# Antibody replacements at the surface of a NifU-related protein

The antibody Fv described here covers a largely helical surface of the nitrogen fixation protein NifU-related protein, where hydrophobic side chains lie among charged and polar ones, bordered by loops. Every structure and binding outcome below comes from computation rather than experiment.

Target sequence: MSEKEIYSELILDLYRNPVNFGSLGKADISVEGGNPLCGDEVKFELRVSKGKIEEIMFSGHGCAISRAAESLLTEMVKGKTLHEVEKLTEKDMFGLLGNVIQTRVKCALLGLVVLKEGIRAYGKNPERKAVVTGIRI

Starting design: VH: QVQLVQSGAEVKKPGSSVKVSCKASGYTSTIDIINWVRQAPGQGLEWIGQIFVSFDFTNYNAKFQGRVTITVDKSTTTAYMELSSLRSEDTAVYFCAGVGEDDDSFSFAYWGQGTTVTVSS VL: DIQMTQSPSSLSASVGDRVTITCKASQDIDDELAWYQQKPGKAPKFLIYYADKLDWGVPDRFSGSGSGTDFTLTISSLQPEDFATYFCQQVYSRTLTFGQGTKLEIK

Modelled complex:
């Protein structure tokens, strides 16, 4: 991390006290991925009811931006339909995080990419369950 | 031994569009980001935009926002830059440039040979 | 957008001379700066990343320095093949920008 990077107070708060951090005992979607360059790893576990995200937790480790992004993302997607989440883009994440420098773009977007891959896999599975690992960005 | 090979020169009328291709060959999985840069005759380099190859994220210079679309076809390892509503000021050599997969400097290590686009009536 | 201003716009020098080209950023970009060499009719060639680190195969007569807003490219003993235009580029922000270029001519 560059010493000249300036994090907003929100990002630092979410890095120290992440929201929705932990594990679900039973999940309909379990998806995991990472970014080797920044060392970030994230896992999402979701419960889905009637096509909506009923509960979501994340775990893993990473830089302040990655961890804050995952907290913000999980808060944003609670109660949304899977279709609504599939429509999220990088603009939504940058709207939550603020101005993200070039070297942190992958850290900022890791969670969104991983979450959307898990939702896509769930949508393809007639058993309404997805376990996806090894996603790299 | 990554090589970026661009499509040939184009002559266009004002108001039309151009789509320039940039095909990666060799160990193409080593390119993480494709950038597009142009250079008008006798002028410097101007960044147009970029696409992150591994996921669907594009980032454009505001000057070109609304007129440019950058895409990638992973099955053919080919990136495209389409510029619409062409005007004479868009006459330039257009380059694609690549950033390596594990390159945290984000510097443009690989360059295509350039594609001359001439806009004249 | 971050403006990158190079000085001088052009210069003439003799083989063997020490040449210095400067690049100034309109805001602090840490060390997120690259240098490129471009010969007429050719694509740019990558020289330096992180302000002071040479790419593979770049002759050691090239060096870079600086951080924050002020950066320099130095050629310690100019060779005939160094006749070119040199560009700096910031890679700090998501809108990447180049300096306007410095044309180096051999006397």
């Amino acid at each position: 991390m560059s010493e000249k990077e300036i994090y907003s107070e929100l990002i630092l708060d979410l890095y120290r006290n992440p929201v929705n951090f932990g594990s679900l005992g039973k999940a309909d979607i379990s998806v995991e991925g990472g970014n080797p360059l920044c060392g970030d790893e994230v896992k999402f576990e979701l419960r889905v009811s009637k096509g909506k995200i009923e509960e979501i937790m994340f775990s893993g480790h990473g830089c302040a931006i990655s961890r804050a992004a995952e907290s913000l993302l999980t808060e944003m997607v609670k109660g949304k339909t899977l279709h609504e989440v599939e429509k999220l883009t990088e603009k939504d994440m940058f709207g939550l995080l603020g101005n993200v420098i070039q070297t942190r773009v992958k850290c900022a977007l890791l969670g969104l990419v991983v979450l959307k891959e898990g939702i896509r896999a769930y949508g393809k599975n007639p058993e309404r369950k997805a376990v996806v690992t090894g996603i790299r960005i | 031994q990554v090589q970026l090979v661009q499509s040939g020169a184009e002559v266009k009328k004002p108001g039309s569009s151009v789509k320039v291709s940039c095909k990666a060959s060799g160990y193409t999985s080593t390119i993480d980001i494709i950038n597009w840069v142009r250079q008008a005759p006798g002028q410097g380099l101007e960044w147009i935009g970029q696409i992150f190859v591994s996921f669907d994220f594009t980032n454009y210079n505001a000057k070109f926002q609304g007129r440019v679309t950058i895409t990638v076809d992973k099955s053919t390892t080919t990136a495209y830059m389409e510029l619409s509503s062409l005007r004479s000021e868009d006459t330039a050599v257009y380059f694609c440039a690549g950033v390596g997969e594990d390159d945290d400097s984000f510097s443009f290590a690989y360059w295509g040979q350039g594609t001359t686009v001439t806009v004249s009536s | 957008d971050i403006q990158m201003t190079q000085s001088p716009s052009s210069l003439s020098a003799s083989v063997g001379d020490r040449v210095t080209i400067t690049c100034k950023a309109s805001q602090d970009i840490d060390d997120e700066l690259a240098w490129y060499q471009q010969k007429p009719g050719k694509a740019p060639k990558f020289l330096i990343y992180y302000a002071d680190k040479l790419d593979w195969g770049v002759p050691d007569r090239f060096s870079g320095s600086g951080s924050g807003t002020d950066f320099t490219l130095t050629i310690s003993s100019l060779q005939p093949e160094d006749f070119a235009t040199y560009f700096c580029q910031q890679v700090y922000s998501r809108t990447l920008t180049f300096g306007q270029g410095t044309k180096l001519e051999i006397k």

Numbering is sequential along each chain, not by an antibody scheme. At the start, heavy-chain F52, F55 and F57 in CDR-H2 cover the patch around target V105 and L109, and heavy-chain D32 forms a salt bridge with target K106. CDR-H3 and CDR-L3 meet around target Q102. Each mutant is made from the incumbent, the best design so far, and compared with it.

## Mutant 1

For heavy-chain Q50M/S54L/D103E, predicted affinity falls relative to the incumbent. The original residues only graze target Q102, I137 and L37, respectively. The mutant cannot be placed reliably on the target, so its contacts offer no explanation. The starting design stays.

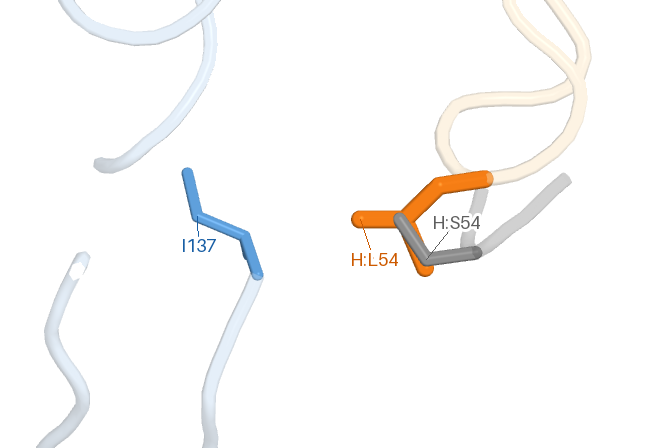
Heavy-chain S54L beside target I137, with the old side chain in gray, the new one in orange and the target in blue. Here and below, any dashes link polar atoms that lie close in one sampled model; the discussion ignores those that don't recur across predictions.

## Mutant 2

When it comes to heavy-chain D32Q with light-chain R94E, modelled binding gets worse. Heavy-chain D32Q removes the CDR-H1 charge that pairs with target K106. Light-chain R94E reverses the charge of a CDR-L3 residue that lies against target F94, V100 and V105 and hydrogen-bonds to the V100 backbone. Either could be costly, but no dependable pose emerges, and both are dropped.

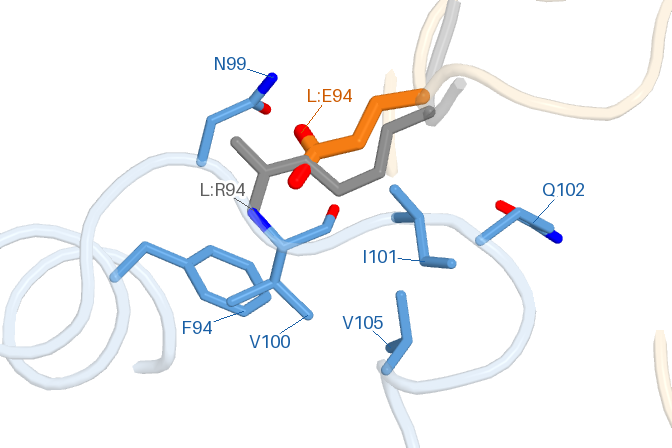
Light-chain R94E, superimposed on the earlier design's pose, with target F94, V100 and V105.

## Mutant 3

With heavy-chain F52W and light-chain S93R, the binder is predicted to hold the target less firmly. Heavy-chain F52 rests on target V105 and K106, while light-chain S93 just brushes target Q102. Larger side chains may crowd these sites, though the mutant's placement is too uncertain to tell. Neither is kept.

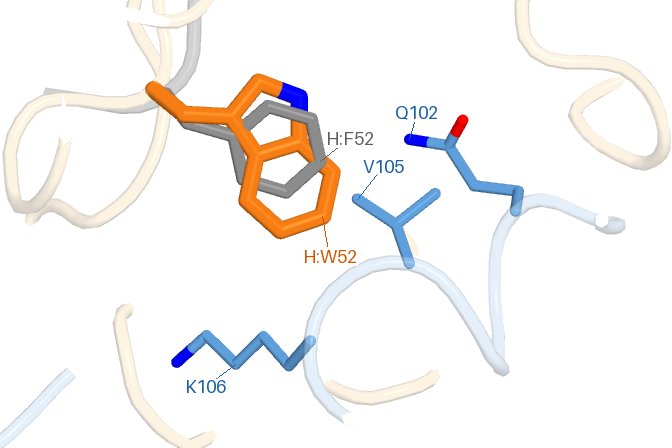
Heavy-chain F52W with target Q102, V105 and K106.

## Mutant 4

With heavy-chain F57Y, computed binding goes up sharply. Both rings lie against target E90, F94, V105 and L109. The added hydroxyl may suit the polar edge of this patch near target E90, but the unchanged contacts do not explain so large a gain. This mutant becomes the incumbent.

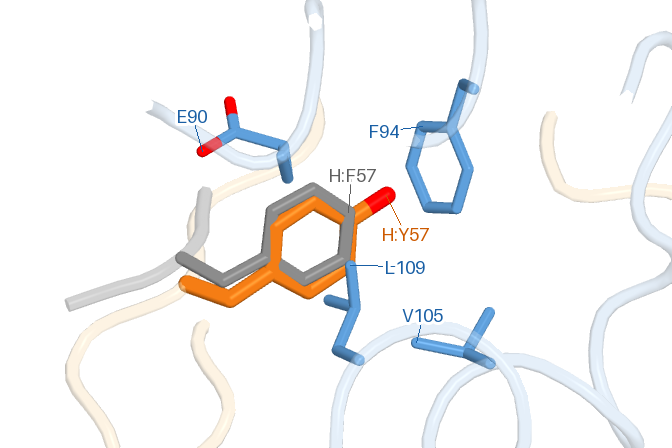
Heavy-chain F57Y with target E90, F94, V105 and L109.

## Mutant 5

Heavy-chain D104S with light-chain E32Y appears to boost predicted binding. In CDR-H3, the serine gives up the aspartate's contact with target L37. In CDR-L1, the tyrosine settles against target T103, which the glutamate hardly reaches. Better packing or less negative charge could be responsible, and both replacements carry forward.

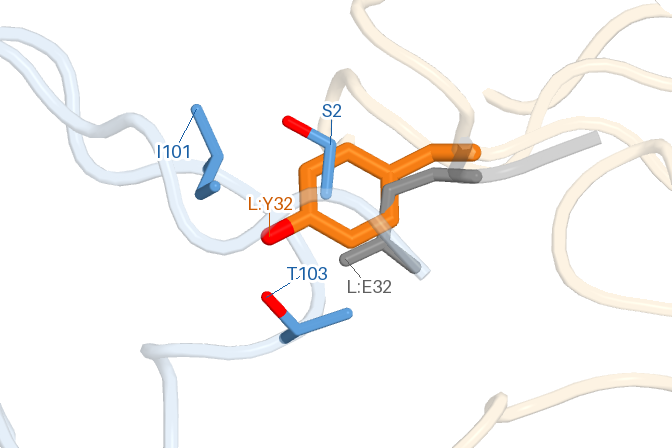
Light-chain E32Y with target S2, I101 and T103.

## Mutant 6

Under light-chain Y92F/S93E, the modelled interface becomes neither clearly stronger nor weaker. Phenylalanine keeps the tyrosine's packing against target I101 and its backbone hydrogen bond with target Q102, suggesting that the hydroxyl is dispensable. Light-chain position 93 remains at the fringe, and the incumbent stays.

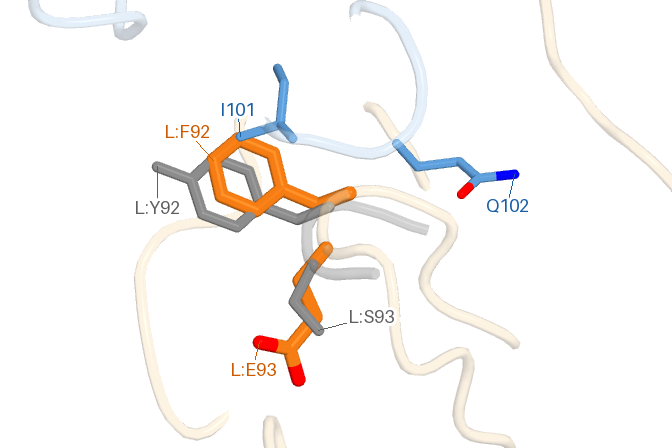
Light-chain Y92F/S93E with target I101 and Q102.

## Mutant 7

For heavy-chain F52I with light-chain V91I, predicted affinity falls. Heavy-chain I52 scarcely reaches target V105 and K106, which the ring covers, and light-chain position 91 remains marginal. Heavy-chain F106 also loses target T103. A new salt bridge from heavy-chain D103 to target K106 and contact between light-chain D30 and target K4 apparently cannot offset the lost packing. The pair is dropped.

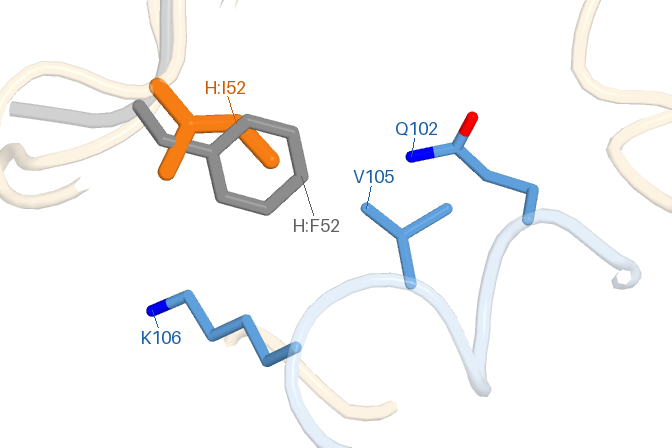
Heavy-chain F52I with target Q102, V105 and K106.

## Mutant 8

When it comes to heavy-chain T58I with light-chain D31N, computed binding stays about where it is. The CDR-H2 isoleucine gains only a glancing contact with target E90, and the CDR-L1 position has no persistent partner in either form. Both seem peripheral, and neither replacement is kept.

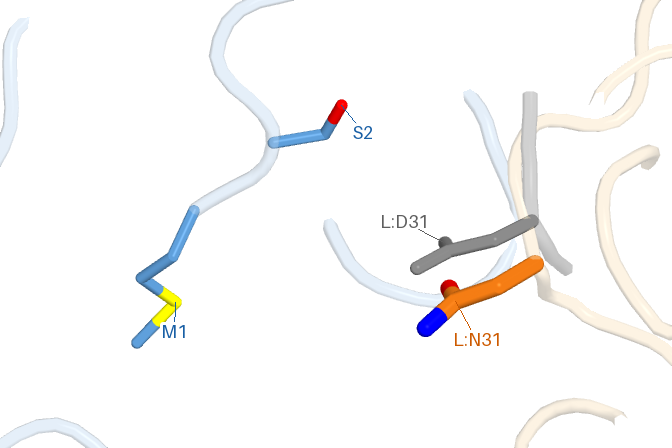
Light-chain D31N with target M1 and S2.

## Mutant 9

With heavy-chain Y57W and light-chain R94L, the binder is expected to hold the target more firmly. Tryptophan retains the packing against target E90, F94, V105 and L109 and adds a hydrogen bond to E90, plausibly through its ring NH. Leucine keeps target F94 but gives up the arginine's contact with target V105 and its bond to the target V100 backbone. The new bond may outweigh those losses, although neither replacement is tested alone. Both enter the incumbent.

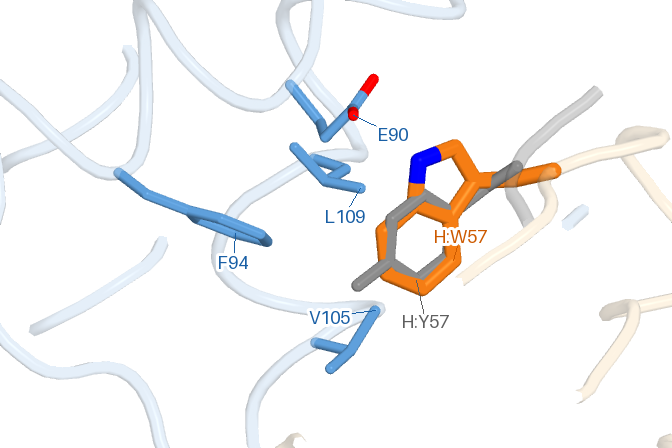
Heavy-chain Y57W with target E90, F94, V105 and L109.

## Mutant 10

With heavy-chain F55L/W57V and light-chain L96F, predicted binding goes down steeply. Heavy-chain L55 keeps target I137 but loses K106, L109 and V113. Heavy-chain V57 loses target F94, V105 and the hydrogen bond to E90. Light-chain position 96 meets target Q102 either way. Shrinking both CDR-H2 aromatics probably uncovers too much hydrophobic surface, and the incumbent stands.

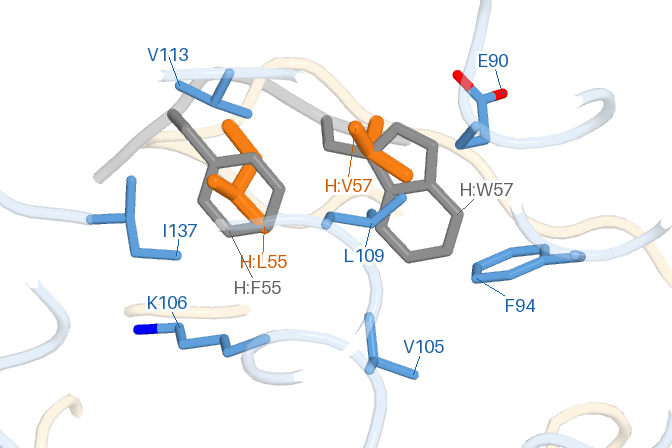
Heavy-chain F55L/W57V with target E90, F94, V105, K106, L109, V113 and I137.

## Mutant 11

Heavy-chain F106L with light-chain Y92K appears to compromise modelled binding. Leucine still meets target Q102 and T103, and lysine preserves both the contact with target I101 and the backbone bond with Q102. Light-chain L94 even gains packing and a backbone hydrogen bond with target Q102. The contacts do not explain the decline, and neither replacement is kept.

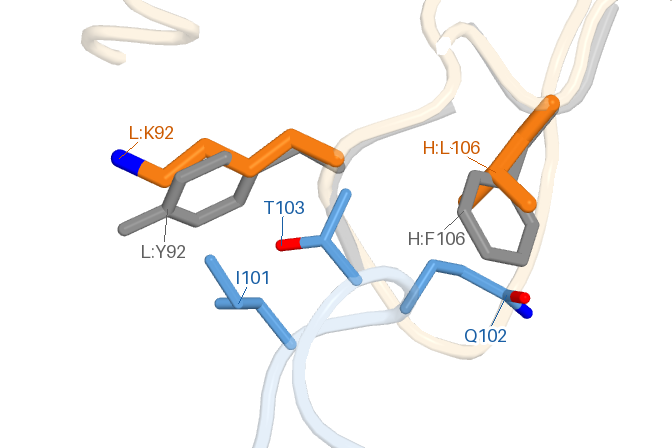
Heavy-chain F106L and light-chain Y92K with target I101, Q102 and T103.

## Mutant 12

Under heavy-chain Q50L/F106Q, the predicted interface becomes much weaker. In the incumbent, heavy-chain Q50 hydrogen-bonds to target Q102, whereas leucine merely rests against it. Heavy-chain Q106 keeps target T103 but loses Q102. The binder shifts, picking up contacts at target N99 and Q102 while shedding others at T103, V113 and I137. The replacements may disturb how target Q102 is seated, and both are dropped.

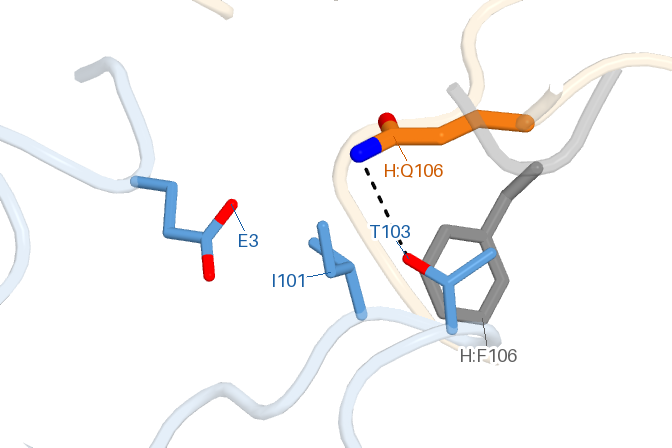
Heavy-chain F106Q with target E3, I101 and T103, the old binder superimposed on the new pose.

## Mutant 13

With heavy-chain F55P and light-chain D31E, the binder is predicted to hold the target about as firmly. Proline keeps target V113 and I137 but loses K106 and L109, and heavy-chain W57 also loses target L109. New backbone hydrogen bonds, from heavy-chain S54 to target K106 and light-chain L94 to target Q102, may compensate. Light-chain position 31 still has no lasting contact, and the incumbent stays.

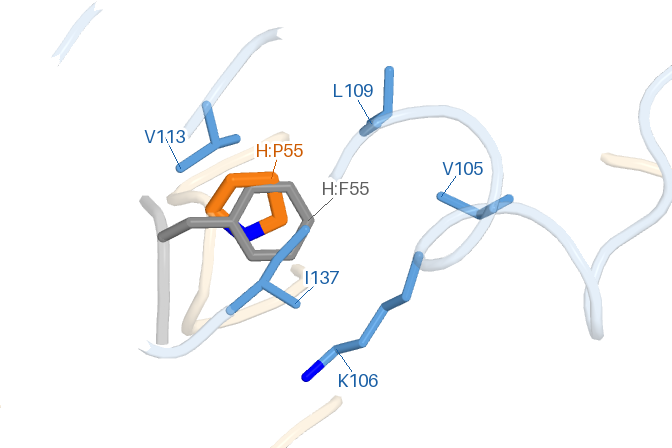
Heavy-chain F55P with target K106, L109, V113 and I137.

## Mutant 14

With heavy-chain F55M/D103E/F106I, computed binding goes up. Flexible methionine covers target K106, L109, V113 and I137 as the ring does, and isoleucine retains target Q102 and T103. Glutamate, longer than the unengaged aspartate, reaches target L37 and forms a salt bridge with target K106. Backbone hydrogen bonds also appear from heavy-chain S104 to target T103 and light-chain L94 to target Q102. The gain plausibly comes from adding polar contacts while preserving packing, and all three replacements carry forward.

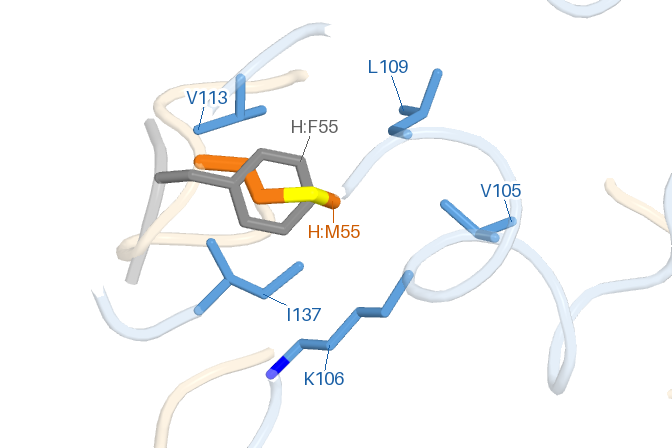
Heavy-chain F55M with target K106, L109, V113 and I137.

## Mutant 15

Heavy-chain Q50T appears to compromise predicted binding severely. Threonine still hydrogen-bonds to target Q102, but the binder moves. Heavy-chain I33 and N35 gain contacts around target Q102, while heavy-chain D32 and F52 lose target K106 and heavy-chain S54 loses target I137. The shorter side chain may keep its bond only at the expense of the wider fit. The incumbent stays.

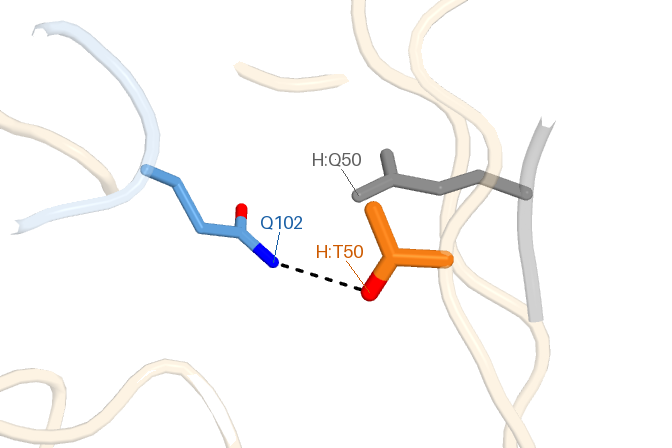
Heavy-chain Q50T with target Q102.

## What this target wants

The best design overall is mutant 14, with far better predicted binding than the start and a confidently modelled interface. It carries heavy-chain F55M/F57W/D103E/D104S/F106I and light-chain E32Y/R94L.

Final design: VH: QVQLVQSGAEVKKPGSSVKVSCKASGYTSTIDIINWVRQAPGQGLEWIGQIFVSMDWTNYNAKFQGRVTITVDKSTTTAYMELSSLRSEDTAVYFCAGVGEDESSISFAYWGQGTTVTVSS VL: DIQMTQSPSSLSASVGDRVTITCKASQDIDDYLAWYQQKPGKAPKFLIYYADKLDWGVPDRFSGSGSGTDFTLTISSLQPEDFATYFCQQVYSLTLTFGQGTKLEIK

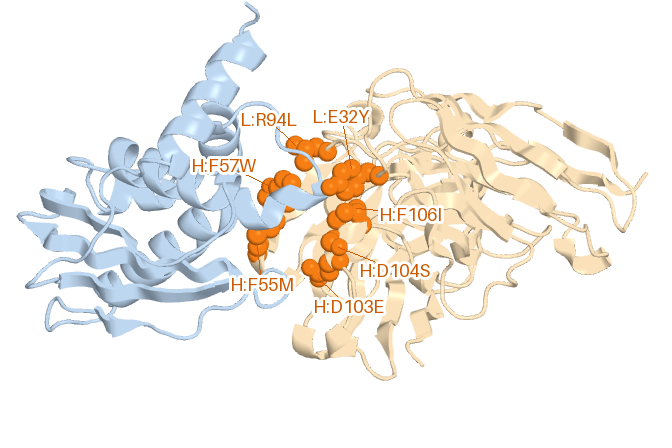
The whole final complex, with the target in pale blue, the binder in pale orange and the side chains that differ from the start as orange spheres.

The predictions favor broad coverage of the hydrophobic patch by CDR-H2. The clearest preference is at heavy-chain position 57, for an aromatic that covers target F94, V105 and L109 and carries a hydrogen-bond donor near E90. Beside it, they favor phenylalanine at heavy-chain position 52 and a nonpolar side chain at the more tolerant position 55 that reaches target V113 and I137.

On the polar side, they favor acidic heavy-chain D32 and E103 as partners for target K106, and glutamine at heavy-chain position 50 for target Q102. Heavy-chain I106 and light-chain Y32, Y92, L94 and L96 complete the interface with aliphatic and aromatic side chains around target I101 to T103.

The predictions argue against replacing heavy-chain Q50, since every mutant that does so fares worse, including one with threonine as its only change. They also disfavor resizing heavy-chain F52, shrinking heavy-chain positions 55 and 57 together, neutralizing heavy-chain D32, or introducing heavy-chain Q106, light-chain K92 or light-chain E94, although each of these is tested only alongside other replacements.